# A helical minibinder on the sheet of a Bacillus DUF3168 protein

The surface covered by this binder was mostly a face of β-sheet, with a few adjoining loops, on a DUF3168 domain-containing protein from Bacillus. Small and hydrophobic residues lay there among polar and charged ones. The 68-residue minibinder began with its first two helices against this face.

Target sequence: MRDLHKEIKQALENNQELVQLLGGKRIGRLFFDGDKKSPYITFSEVNNQDGDFVDDEVYTSVLLYQIDIWSKKPIAMQCKKEVDKVMKSLGFTRFSTADLYEPDTGIHHYGMRYRTKIRLYEGE

Starting binder sequence: MTQEEFNDAHWEARIELARVSGKPREAHRLALEALAFVKQNGNTREAYEEAVRFLRRKVEEARREAAQ

In silico complex, binder last:
Amino acid sequence: MRDLHKEIKQALENNQELVQLLGGKRIGRLFFDGDKKSPYITFSEVNNQDGDFVDDEVYTSVLLYQIDIWSKKPIAMQCKKEVDKVMKSLGFTRFSTADLYEPDTGIHHYGMRYRTKIRLYEGE
Amino acid sequence: MTQEEFNDAHWEARIELARVSGKPREAHRLALEALAFVKQNGNTREAYEEAVRFLRRKVEEARREAAQ
């Protein structure tokens, strides 16, 4: 069984345009443990499911990840574009989005769901 | 409930909770708790149903508060 937690975090942090939009490497798995003045991203694995089999051994996994952008600033489209570039480079396809708002704090919340299938062995 | 039905219901309930309550961060936290419960209980059909029921109960509570 394999996840992409480290790969996703590193790829998001290595996108310079995204880091500039966020004001730093402001990306956390499940939660972000810093101040909330500037935009930040959280991501989580929703499912990790066995995919294809070869000789009764699992050969691929189907992964569903959720990426959430949290911001008081109206930078949603720019952040979404950069997140999409990162996730596409990792082989993900986006299939759901939601735009939400927290009136008490002025926080915009942009949620996206991504799905991919990965091989568990090298030599594809 | 299948895994794909759970994925959809979990997403929909989280969104509805955030919209009705005006608290998307709280909805996010509750949705993560529901997801952790499912994983802790082996991703069974029964666990999926219980987690969605939990989130839908939160949605109903928020709807009642908004109606007052």

All structures and effects on binding were computed, not measured. Each variant introduced mutations into the template, the best binder design up to that point, and was compared with it.

## Charged contacts and the middle of the sheet

K39->L, in helix 2, gave a poorer predicted binder. The lysine had formed a salt bridge with target E45 and hydrogen-bonded to its backbone. Leucine, whose side chain could do neither, found no lasting contact.

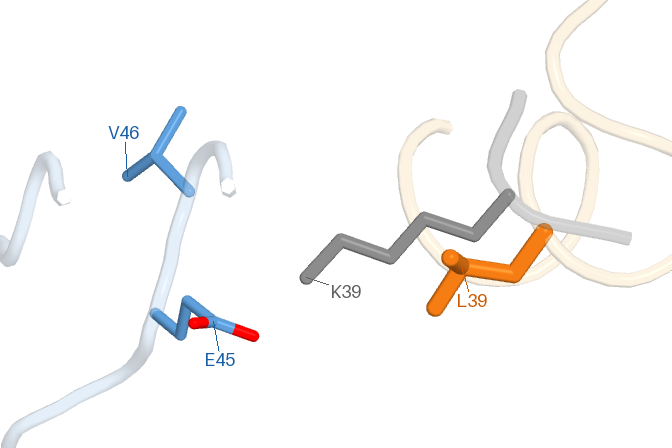
K39->L beside target E45 and V46, with the old side chain gray, the new one orange and target residues blue. In every panel, a dashed line is a polar contact in that particular model; a bond that most other predictions lack is treated as absent in the text.

For R14->E, in helix 1, the predicted effect was strongly negative. Arginine had paired with target D68 and hydrogen-bonded to Q66 and H109. The variant could not be placed reliably, perhaps because glutamate brought a like charge close to D68.

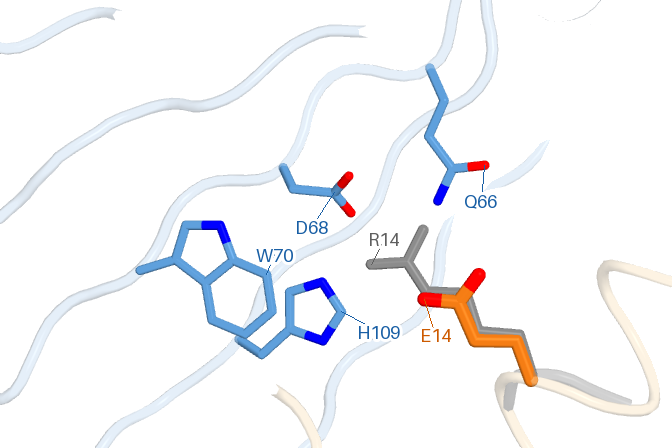
R14->E laid onto the template's pose, near target Q66, D68 and H109.

With W11->R and R25->M together, the modelled interface deteriorated sharply, leaving no dependable pose. Binder W11 had covered target Q66, S96, T97, A98, G111 and R113, while binder R25 had lain against W70 and I107 and paired with E102. Losing either the broad ring or the salt bridge could have been responsible.

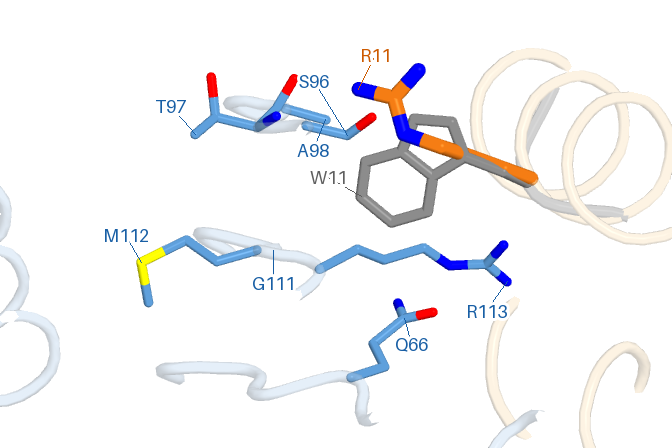
W11->R overlaid on the template's pose, by target A98, G111 and R113.

R19->W was expected to make a much weaker binder. The arginine had rested against target L100, and the variant had no clear binding position. A rigid indole may have fitted badly where a flexible chain had served.

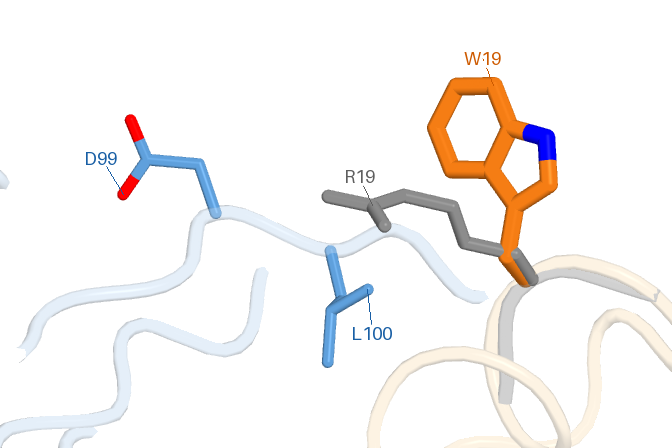
R19->W superposed on the template's pose, near target D99 and L100.

Combining N7->M with R25->Q produced a far poorer predicted binder, of uncertain placement. Methionine could not reproduce the asparagine's hydrogen bond to target N47, and glutamine lacked the charge to pair with target E102. The two effects could not be separated.

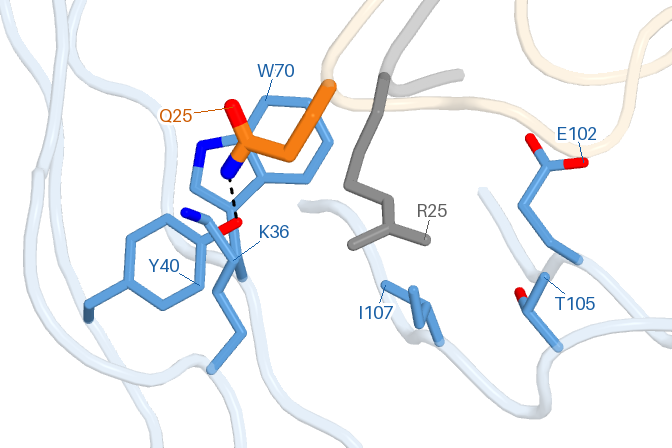
R25->Q among target W70, E102 and I107.

## Helix 1 along the strands

The modelled interface improved with I15->V, and this variant became the template. Both side chains touched target A98, so the contacts offered no explanation. Valine, shorter by one carbon, may simply have sat more easily between helix and sheet.

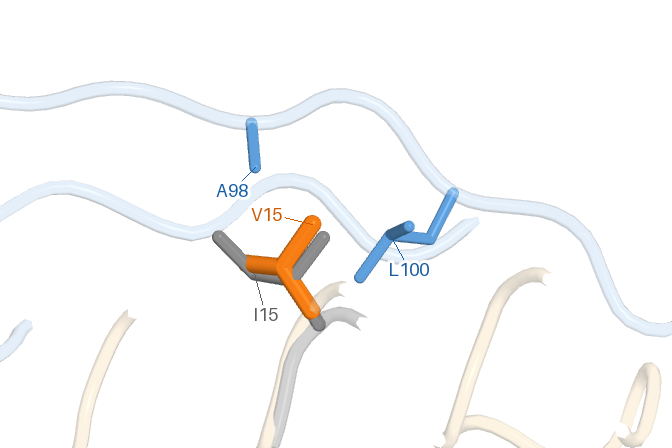
I15->V facing target A98 and L100.

N7->Y had a large negative predicted effect. Tyrosine kept the contacts with target N47, L64 and R113 and added a hydrogen bond to Q49, while binder Q3 and P24 also gained contacts. These gains did not account for the result, although accommodating the bulky ring may have carried a cost.

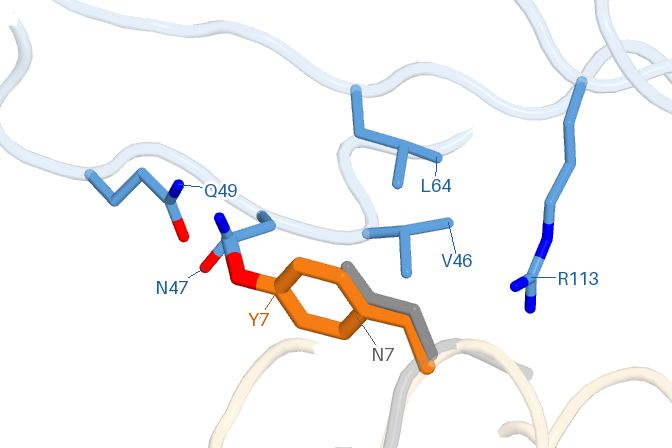
N7->Y amid target N47, Q49, L64 and R113.

After A18->M, the modelled interface deteriorated greatly. Methionine reached past alanine's partner, target L100, to H109, but binder P24 lost its contact with target Y101 and binder R25 its salt bridge with E102. The longer chain probably displaced the start of helix 2.

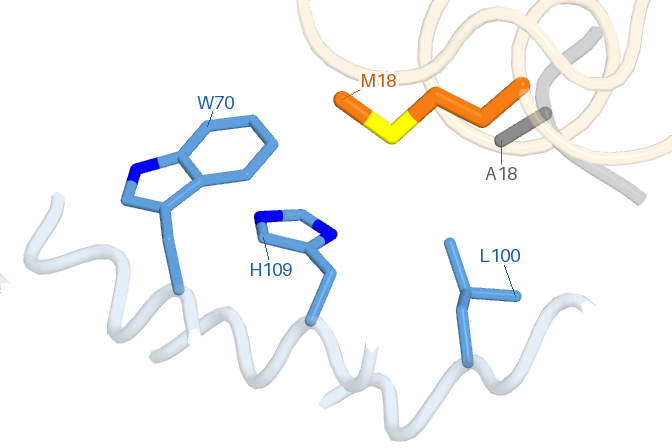
A18->M near target W70, L100 and H109.

The variant carrying W11->Y and R19->Y was a much poorer predicted binder, with no trustworthy pose. Tyrosine offered less ring surface than tryptophan to the patch around target G111, and less flexibility than arginine beside target L100. Either could have mattered.

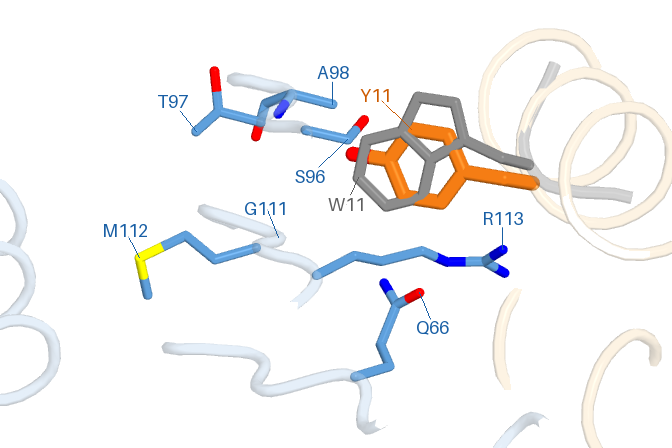
W11->Y over target Q66, A98, G111 and R113.

For Q3->R with Y48->K, in helix 3, the predicted effect was negative. Arginine touched target N47 and Q49 as glutamine had, and neither residue at binder position 48 held a steady contact. Binder K39 lost its salt bridge with target E45, a possible indirect cost of either mutation.

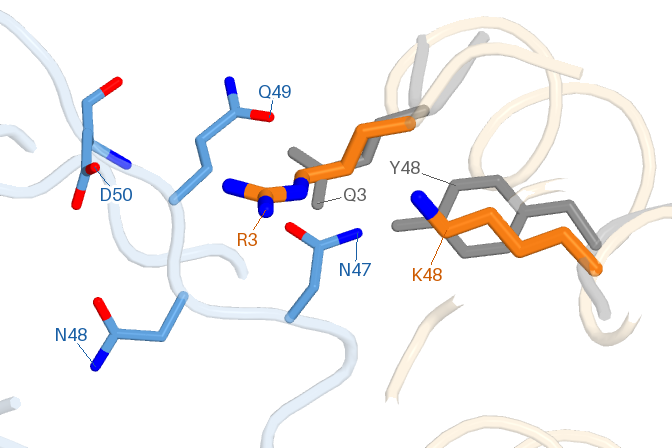
Q3->R and Y48->K, with target N47, N48, Q49 and D50.

V15->M was expected to weaken binding. Methionine touched target L100 as well as A98, and binder R14 gained a hydrogen bond to target Q66. Since valine had also surpassed isoleucine, compactness seemed to matter more here than extra reach.

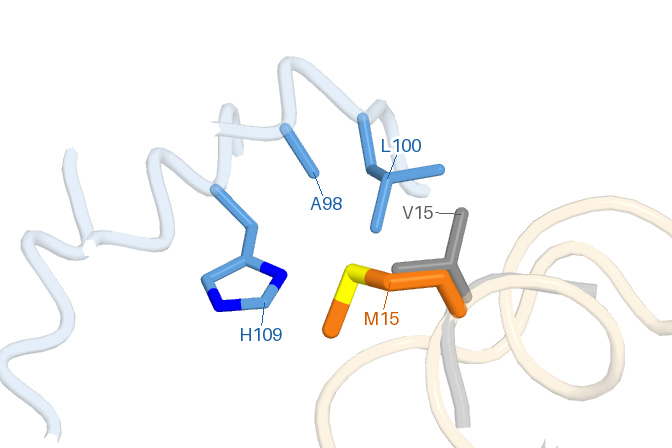
V15->M beside target A98, L100 and H109.

## The start of helix 2 and the face of helix 1

P24->N yielded a better predicted binder and was carried forward alongside V15. Proline had rested on target Y101, E102 and H109. Asparagine exchanged Y101 for W70, hydrogen-bonded to H109 and made a backbone hydrogen bond to E102. Binder H28 and R29 also reached target F31, while binder A18 drew away from L100. The benefit plausibly came from the new hydrogen bonds, for which proline had neither a polar side chain nor a backbone NH.

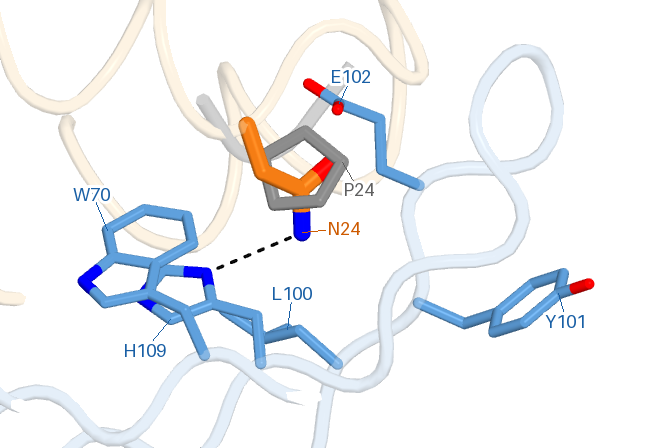
P24->N among target W70, Y101, E102 and H109.

The predicted effect of W11->G was severely negative. Glycine removed the whole ring system that had spread from target Q66 across A98 and G111 to R113, and no convincing pose remained. Made alone, this mutation suggested that the tryptophan anchored helix 1.

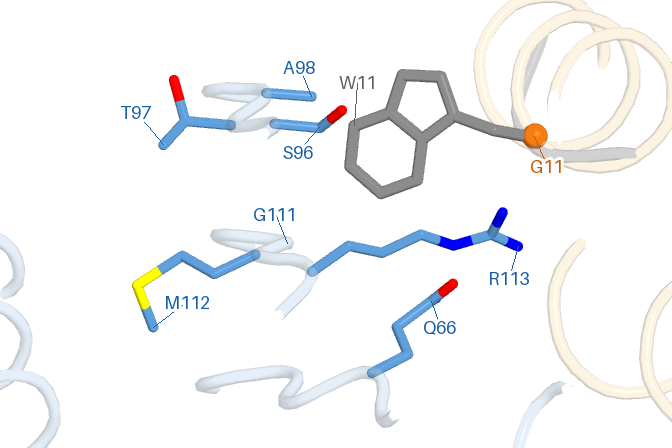
W11->G laid onto the template's pose, over target Q66, A98, G111 and R113.

With Q3->H and R14->L, the modelled interface improved, and both entered the template. Histidine kept contact with target Q49 but gave up glutamine's hydrogen bond to it and its contact with N47. Leucine only grazed target Q66, abandoning the bonds to D68 and H109. Elsewhere, binder N7 settled against target N47 and binder Y48 hydrogen-bonded to it, while binder H28 and R29 lost contacts with the target's L30–F31 segment. These shifts did not clearly explain the gain, and neither mutation could be credited alone, but the D68 salt bridge had proved dispensable.

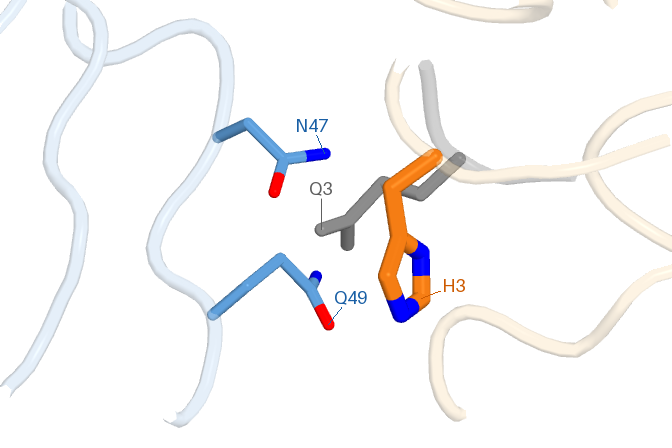
Q3->H next to target N47 and Q49.

W11->I made a far poorer predicted binder, whose position on the target was unresolved. Hydrophobicity alone was apparently insufficient, since a short, branched chain could hardly span the patch around target A98 and G111 as the flat indole had.

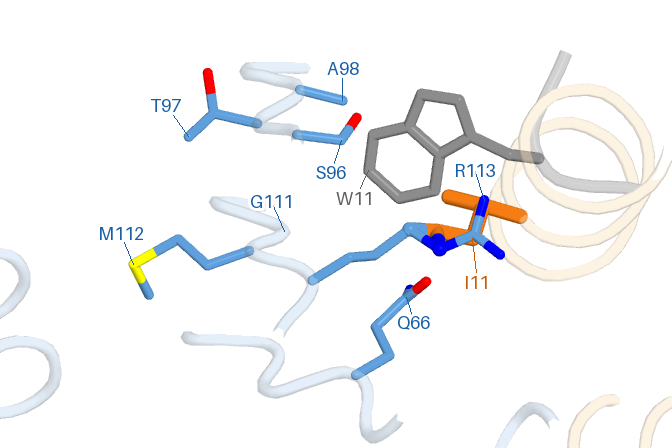
W11->I by target S96, A98, G111 and R113.

A18->R was expected to bind much more weakly. Alanine had only brushed target L100 in this template, yet arginine left no reliable pose. As with methionine, the likely problem was a lack of room.

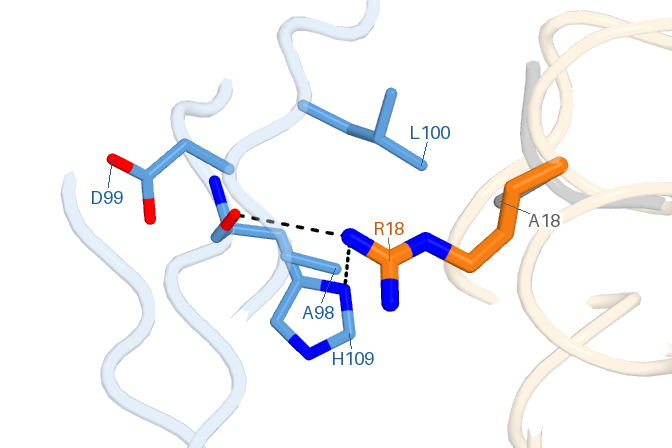
A18->R near target A98, L100 and H109.

## The flanks of the interface

When N24->I was combined with K39->N, the modelled interface deteriorated markedly. Isoleucine added contacts with target L100 and Y101 and kept the backbone bond to E102, but lost the hydrogen bond to H109. Binder N39 retained neither link to target E45. Both polar losses may have contributed, in unknown shares.

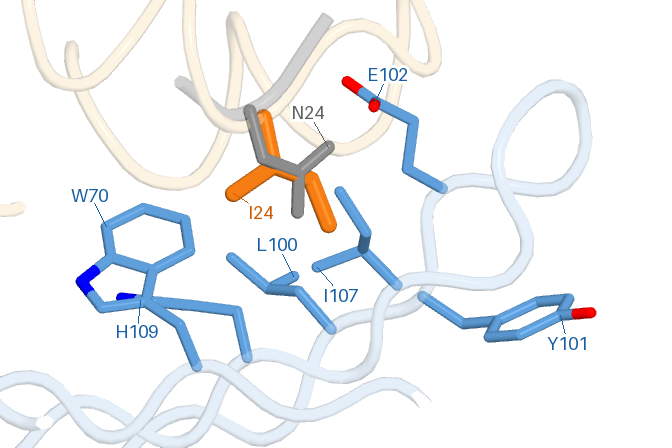
N24->I amid target W70, L100, Y101, E102 and H109.

The predicted effect of N7->S was about neutral, and the template was retained. Serine kept the backbone hydrogen bond to target R113 but none of asparagine's contacts with N47 and L64. Hydrogen bonds from binder K39 and Y48 also lapsed. Beside the tyrosine result, this suggested that modest size mattered more at position 7 than particular side-chain contacts.

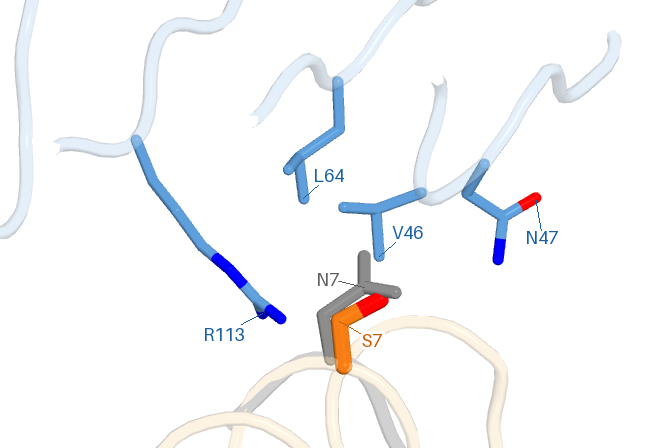
N7->S beside target N47, L64 and R113.

## The interface as a whole

The best design carried Q3->H, R14->L, I15->V and P24->N. It was a far better predicted binder than the starting design, and its interface was modelled with confidence.

Final binder sequence: MTHEEFNDAHWEALVELARVSGKNREAHRLALEALAFVKQNGNTREAYEEAVRFLRRKVEEARREAAQ

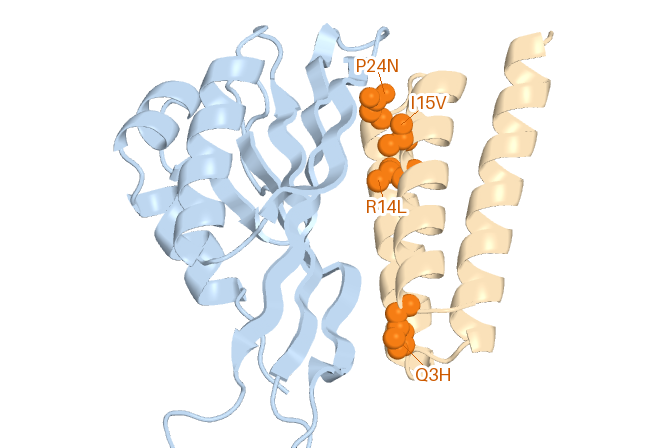
The final complex, with the target pale blue, the binder pale orange and side chains that differ from the start as orange spheres.

On helix 1, the predictions favored tryptophan at position 11, spread over the patch around target A98 and G111. Around it they favored compact residues: asparagine or serine at 7, valine at 15 and alanine at 18. Arginine at 19 suited target L100, while histidine at 3 and leucine at 14 were supported only as a pair.

On helix 2, they favored polar partners: asparagine at 24 for target E102 and H109, and lysine at 39 for target E45. Binder R25 also paired with E102, though it was never mutated alone.

The predictions disfavored replacing binder W11 or K39, placing an acid at 14 near target D68, and adding bulk at 7, 15, 18 or 19, even where the larger side chain touched more of the target.